# Shaping a minibinder against a YdhG-like protein

The target is a YdhG-like domain-containing protein, possibly represented here by a single domain. Its binding site spans several strands and their neighbouring loops, where tyrosines lie among positively charged lysines and arginines.

Target sequence: MATEPGDADVEAYVAAVEHPVRRRDAQRLLDLMGRISDERPRMWGSSIVGFGQYHYRYPSGREGDGPTASFSPRKAAITVYLPDGVGPHADELARLGAHTTGKGCLYLKDLDAVDLRVLEGIVRSSYETVTDGVFGSRAEG

The binder is a helical, 66-residue miniprotein whose first helix supplies most of the interface.

Starting sequence: DEEEKEEEKEDLFDDLMFILMQHGGSKSELEQFEKYFSKGNKKKLLEFFRKNFPGAEKEVEKYLNQ

Predicted starting complex, target first:
């Protein structure tokens, strides 16, 4: 039985996640980000599941692409990447439930410990900001 | 201990990955970053960022020296 190329890679990756909470939550994030983006998931590197793609150009002349919404199931937590940073989401993060943050990362140990409506709002807001070109407007200049 | 050190390593990986994505890392550059990171070679990792993402080197060095 053949599957679509990108979908097969993501499906195999998620199925191989050993930690049952991470695996369950990876499936939930697949559904959530799929709804937000209306895009098929793709692997970015060996461990990041991404939806959509943005393009930008730094003042140095460097150009690049990244997934507009993405996550990675790690051993200690599931990581949700926010390309527009965590700062724009501070009010929503205060209402989210159990989490920690890194530089531009949201770390979630158990999606049952957070308000999924709040999480969806954060990811949707980030997705829209990145898609609208606010994040990439510097690259055009 | 082992669990705390693994979590710190994963957090470092994600912070550096975010920096790389913010500076325009391609899919192949993400894969190369992952290779250097998994081998624990800080010198090669800094050289990778210095060569490919010159705006990011100082920030990456800060994270690697924490």
């Amino acid at each position: 039985m053949a599957t679509e190329p990108g979908d097969a890679d993501v499906e195999a990756y998620v199925a191989a996640v050993e930690h049952p909470v991470r695996r369950r939550d990876a499936q939930r994030l697949l559904d959530l980000m799929g709804r937000i983006s209306d895009e098929r998931p793709r692997m970015w590197g060996s461990s990041i599941v991404g939806f959509g793609q943005y393009h930008y150009r730094y003042p140095s002349g460097r150009e690049g692409d990244g997934p507009t919404a993405s996550f990675s199931p790690r051993k200690a937590a599931i990581t949700v990447y926010l390309p527009d940073g965590v700062g724009p989401h501070a009010d929503e993060l205060a209402r989210l439930g159990a989490h920690t943050t890194g530089k531009g990362c949201l770390y979630l140990k158990d999606l049952d410990a957070v308000d999924l409506r709040v999480l969806e709002g954060i990811v949707r807001s980030s997705y829209e900001t990145v898609t609208d070109g606010v994040f990439g407007s510097r690259a055009e200049g | 201990d082992e669990e705390e050190k693994e979590e710190e390593k994963e957090d470092l990986f994600d912070d550096l990955m975010f920096i790389l994505m913010q500076h325009g890392g391609s899919k192949s550059e993400l894969e190369q970053f992952e290779k250097y990171f998994s081998k624990g070679n800080k010198k090669k990792l800094l050289e990778f960022f210095r060569k490919n993402f010159p705006g990011a080197e100082k920030e990456v060095e800060k994270y690697l020296n924490q």

All structures and effects described here come from computer models, and none has been checked in the laboratory. Each mutant is made from, and compared with, the best design so far, called the parent sequence. Only a predicted gain replaces it.

## Helix 1 and the loop beyond it

What happens with L20I + G24R, near the end of helix 1? Binder Leu20 grazes target Tyr56, while the backbone of Gly24, in the next loop, hydrogen-bonds to target Tyr56 and Arg62. Computed binding stays about level. The new arginine lies against target Tyr54 and Tyr56 and bonds to the backbone of Gly133 and Phe135. Binder Gln22 and His23 lose contacts with target Tyr58, however, which may cancel the benefit.

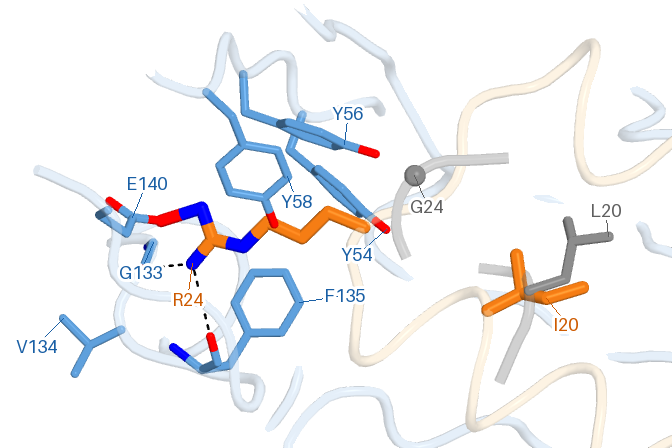
G24R and L20I near target Tyr54, Tyr56 and Phe135, with old side chains gray, new ones orange and target residues blue. In every panel, a dashed line is a polar contact in that particular model; a bond that most other predictions lack is treated as absent in the text.

Binder Asp11, in helix 1, only brushes target Tyr107, so what does D11L do? It makes little predicted difference. Leucine does settle against the ring, but apparently gains too little from it to matter.

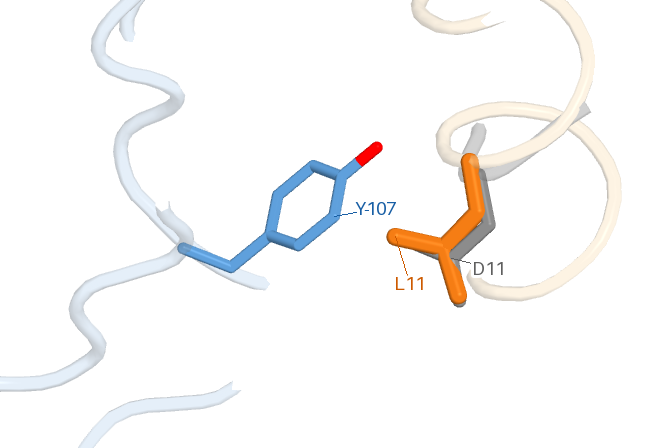
D11L beside target Tyr107.

Binder Glu10 rests against target Arg74 and Lys75 and hydrogen-bonds to the backbone of Lys75 and Ala76. What follows when E10D shortens it? Predicted stability is essentially unchanged. Aspartate keeps only the Arg74 contact, so those bonds may be dispensable, or offset by new contacts farther along the helix.

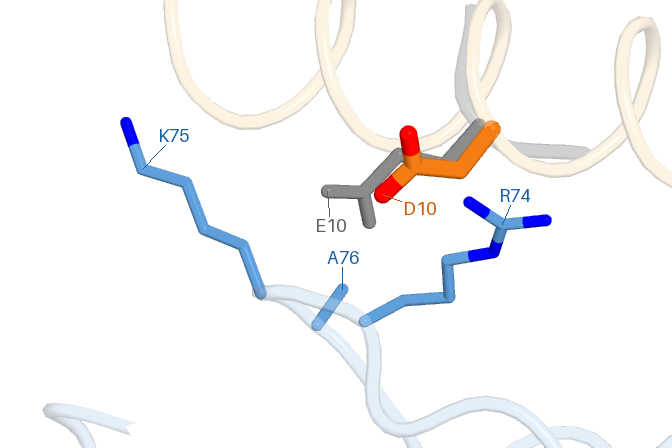
E10D with target Arg74, Lys75 and Ala76.

What about E10W + E59S, which replaces the same glutamate along with binder Glu59, the helix 4 salt-bridge partner of target Lys103? Computed binding again holds steady. Tryptophan leans on target Arg74, and serine finds no lasting partner. Added contacts from binder Asp14 and Phe18 may compensate.

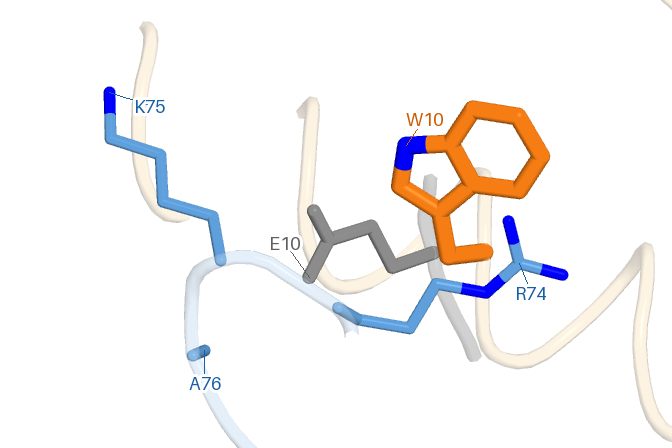
E10W with target Arg74, Lys75 and Ala76.

Binder Ile19 touches target Lys103, and binder Asn52, in helix 3, skims target Arg62. How does I19R + N52S fare? There is no clear predicted gain or loss. The mutant cannot be placed reliably on the target, so contacts offer no explanation.

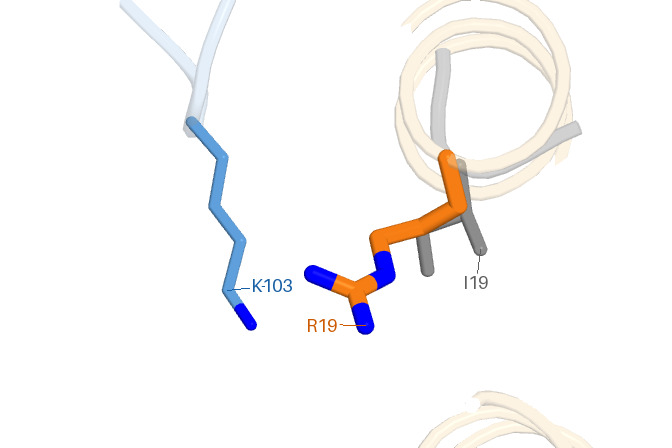
I19R near target Lys103.

What if two hydrophobic residues in helix 1 trade places, as in F13L + L20F? Binder Phe13 lies against target Arg74, and binder Leu20 has its faint contact with target Tyr56. The swap is predicted to stabilize the complex and enters the parent sequence. Both new side chains keep much the same contacts as the old, while binder Asp14 settles against target Tyr81. A subtly better fit is possible, but neither change can be credited alone.

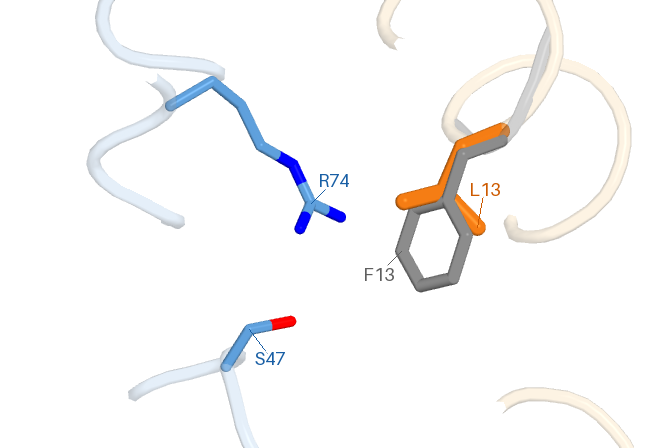
F13L with target Ser47 and Arg74.

## Polar contacts along helices 1 and 2

Binder Asp14 forms a salt bridge with target Arg74, hydrogen-bonds to Thr79 and Tyr81, and touches Tyr107. What comes of D14N + S38A, which also replaces a helix 2 serine with no regular target partner? Computed binding goes down. The mutant's placement is uncertain, so its contacts are unknown. Asparagine may suit this spot poorly, though S38A could also be responsible.

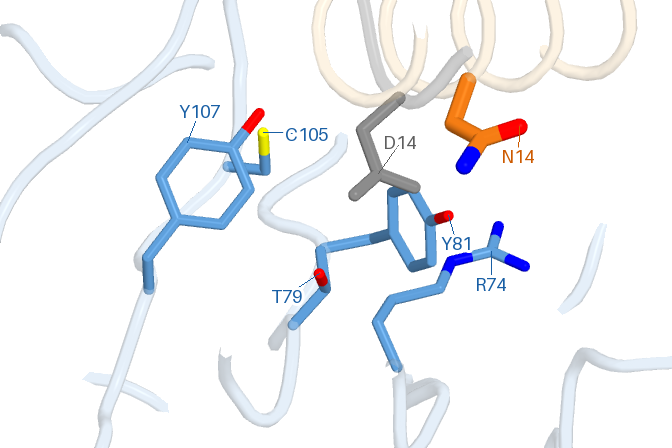
D14N, overlaid on the parent sequence's pose, among target Arg74, Thr79, Tyr81 and Tyr107.

At the end of helix 1, binder His23 sits against target Tyr58 and bonds to it through its backbone. Does H23Q matter? The predicted effect is negligible, and histidine stays. Glutamine only grazes target Tyr58 and Arg62, suggesting that the histidine's contacts add little here.

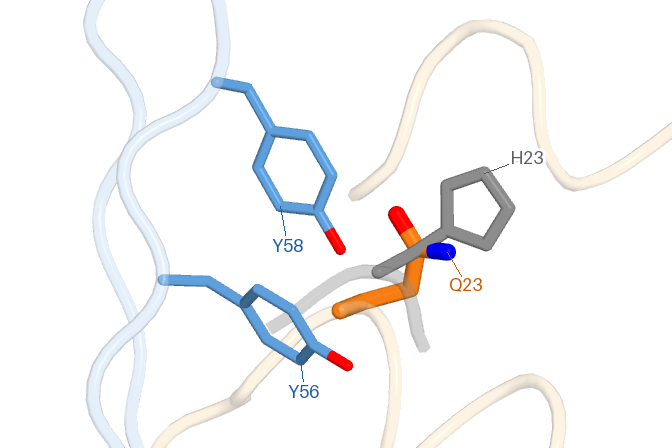
H23Q near target Tyr56 and Tyr58.

Near the start of that helix, binder Glu6 lies alongside target Lys75. What does reversing its charge with E6K do? The result is a predicted loss. No dependable arrangement of the complex emerges, but repulsion between the two lysines is a plausible cause.

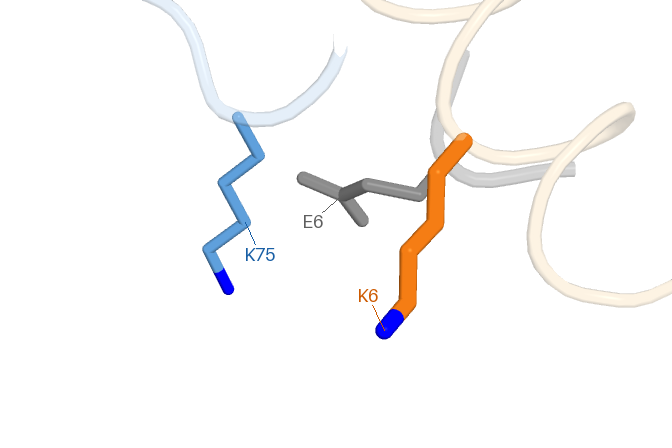
E6K beside target Lys75.

In helix 2, binder Glu34 fits against target Gly45 and Ser46, bonding to that serine's backbone and side chain. How does E34D compare? It is predicted to destabilize the complex. Aspartate preserves the hydrogen bonds but loses the close packing, so glutamate's extra length probably matters.

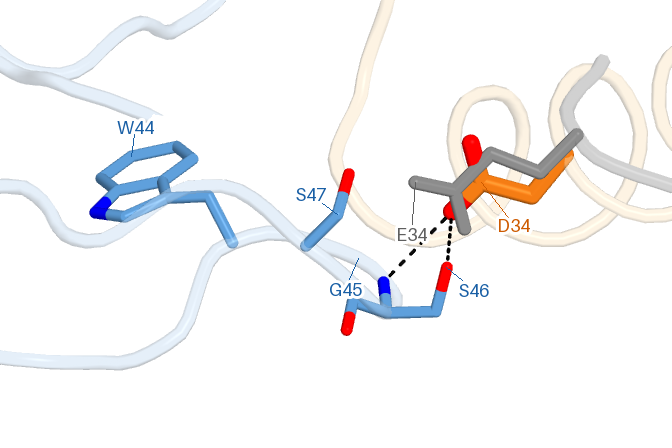
E34D with target Trp44, Gly45, Ser46 and Ser47.

## The middle of helix 1 and the connecting loop

Binder Asp15 touches target Lys103 and hydrogen-bonds to its backbone. What happens when D15Q makes it longer and neutral? Computed binding goes up, and Gln15 joins the parent sequence. Glutamine makes only light contact with target Lys103, Cys105 and Tyr107, so the contacts do not explain the gain. Removing a charge from a very acidic stretch of helix might help.

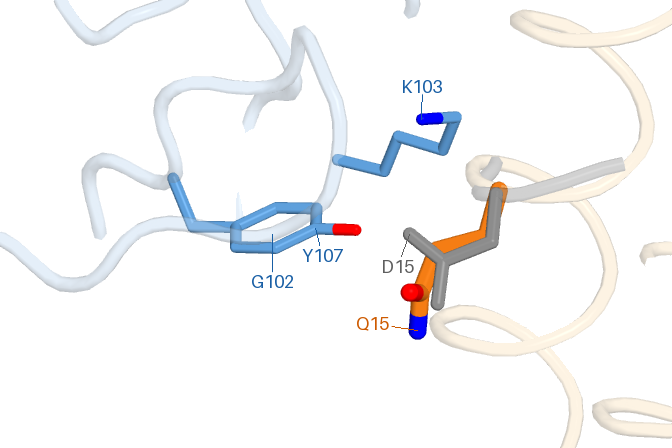
D15Q with target Gly102, Lys103 and Tyr107.

What does D11G + G24I do, given that binder Asp11 brushes target Tyr107 and the binder's Gly24 backbone bonds to target Tyr56? It brings a large predicted loss. Gly11 still skims Tyr107, while Ile24 loses the Tyr56 bond and meets target Tyr58, Gly64 and Asp65 only loosely. Glycine may weaken the helix, and branched isoleucine may strain the loop, but the effects cannot be separated.

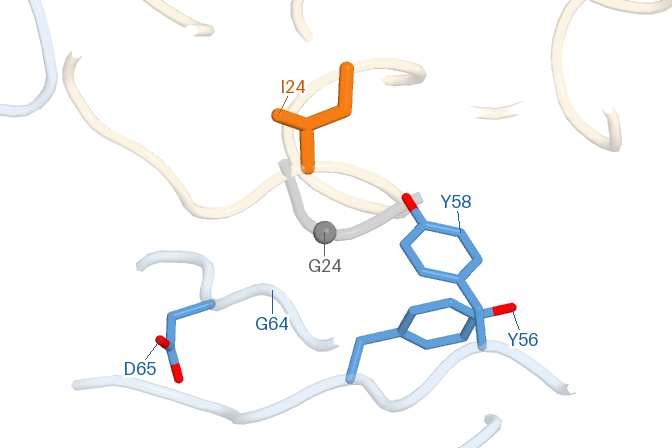
G24I among target Tyr56, Tyr58, Gly64 and Asp65.

Binder Asp14 still pairs with target Arg74 and contacts Thr79, Tyr81 and Tyr107. What should we expect from D14S? Computed binding rises sharply, and this mutant becomes the parent sequence. Serine hydrogen-bonds to target Arg74 and Thr79 and touches Tyr107, while binder Asp11 now presses against Tyr107 and bonds to it. Since the mutant carrying neutral asparagine fared worse, small size seems a likelier explanation than charge removal alone: serine may let the helix sit closer.

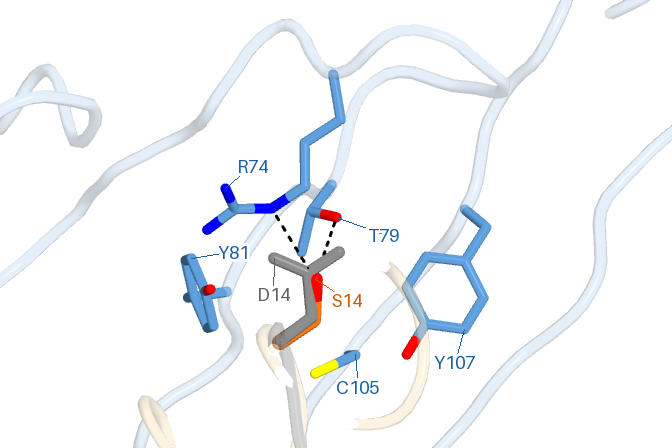
D14S among target Arg74, Thr79, Tyr81 and Tyr107.

With binder Asp11 bonded to target Tyr107, and the binder's Gly24 backbone now bonded to target Tyr58, how does D11L + G24P fare? The pair is predicted to destabilize the complex. Proline keeps the Tyr58 bond and adds packing against target Tyr54, Tyr56, Gly64 and Asp65. Leucine, however, touches Tyr107 without bonding, and binder Ser14 loses its bond to target Arg74. D11L was harmless earlier but may cost more now that it removes hydrogen bonds, or proline may distort the loop.

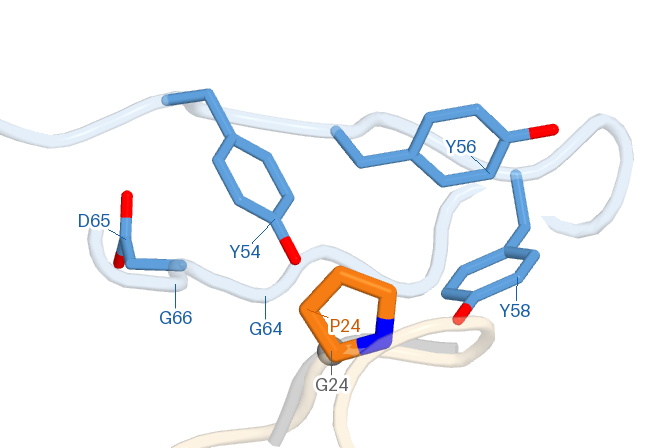
G24P among target Tyr54, Tyr56, Tyr58, Gly64 and Asp65.

## The flanks of the interface

Binder Glu29, in helix 2, forms a salt bridge with target Arg62. What does E29S do? Computed binding falls. Serine has no consistent target contact, and contacts gained elsewhere apparently fail to replace the charge pair.

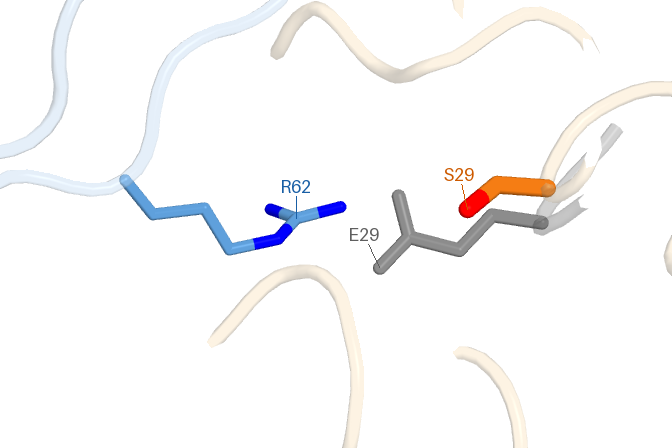
E29S near target Arg62.

And E59G, where the binder's helix 4 glutamate lies against target Lys103 and pairs with its charge? The predicted loss is large. Glycine makes no lasting contact. Yet serine also gave up this bridge, in E10W + E59S on an earlier parent sequence, without a net penalty. Glycine's tendency to loosen helices may therefore be part of the cost.

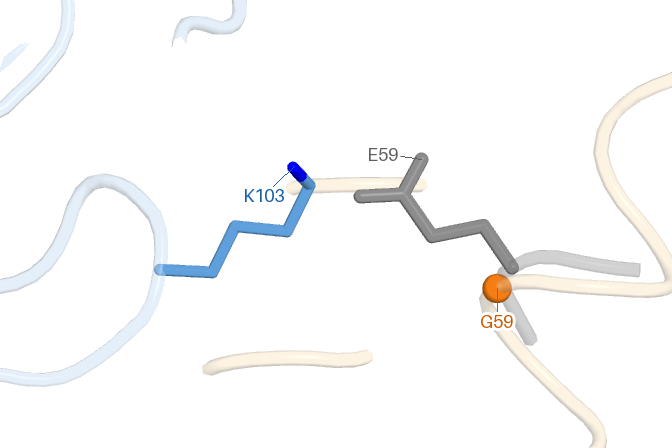
E59G near target Lys103.

What about H23Q + E31K? Binder His23 still rests on target Tyr58 with a backbone bond, while binder Glu31, in helix 2, has no stable target partner. The pair gives a predicted gain and is kept. Gln23 lies against Tyr58, bonds to it through both side chain and backbone, and adds a backbone bond to target Arg62. Lys31 remains unengaged. Because H23Q alone was neutral earlier, the gain could reflect the intervening changes, an indirect effect of Lys31, or both.

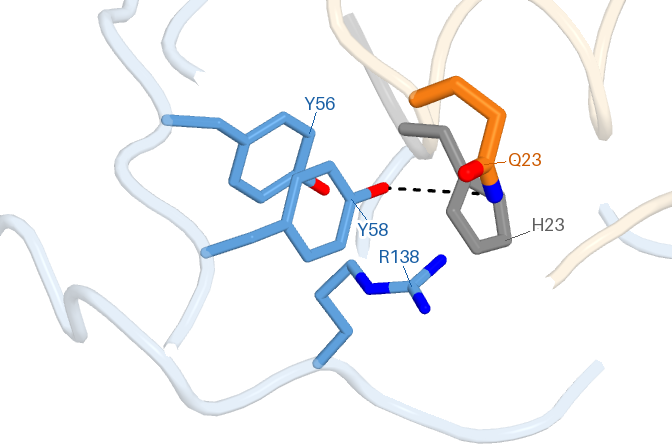
H23Q with target Tyr56, Tyr58 and Arg138.

## What this target wants from a binder

The best design carries F13L + D14S + D15Q + L20F + H23Q + E31K. It shows a large predicted gain over the start, and its interface is modelled with confidence.

Final sequence: DEEEKEEEKEDLLSQLMFIFMQQGGSKSELKQFEKYFSKGNKKKLLEFFRKNFPGAEKEVEKYLNQ

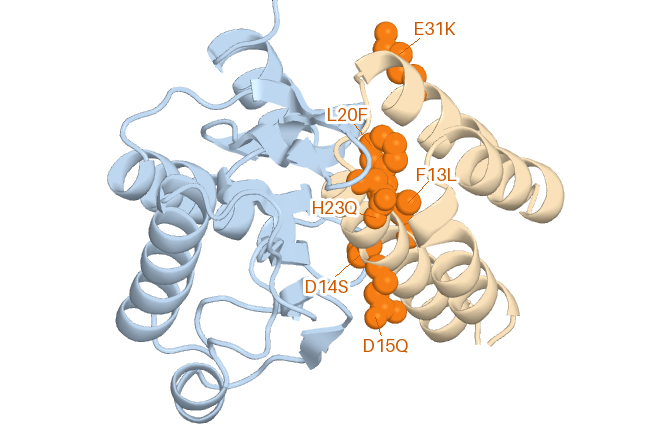
The final complex, with the target pale blue, the binder pale orange and side chains that differ from the start as orange spheres.

The predictions favor a first helix with a small polar side chain at position 14, facing target Arg74 and Thr79. Beside it, they favor a hydrogen-bonding Asp11 against target Tyr107 and a neutral Gln15 near target Lys103. Binder Met17, Phe18 and Met21 supply hydrophobic packing around target Tyr81, although they were never varied. The binder's Leu13 with Phe20, and Gln23 with Lys31, are supported only as pairs.

Around this centre, the predictions favor glutamates: binder Glu6 by target Lys75, Glu29 by target Arg62, Glu59 by target Lys103, and Glu34 reaching target Gly45 and Ser46. They argue against lysine at binder position 6, shortening at 29 or 34, and glycine at 59. Glycine remains the safest choice at loop position 24, where no mutant carrying a larger residue improves computed binding, even when it adds contacts.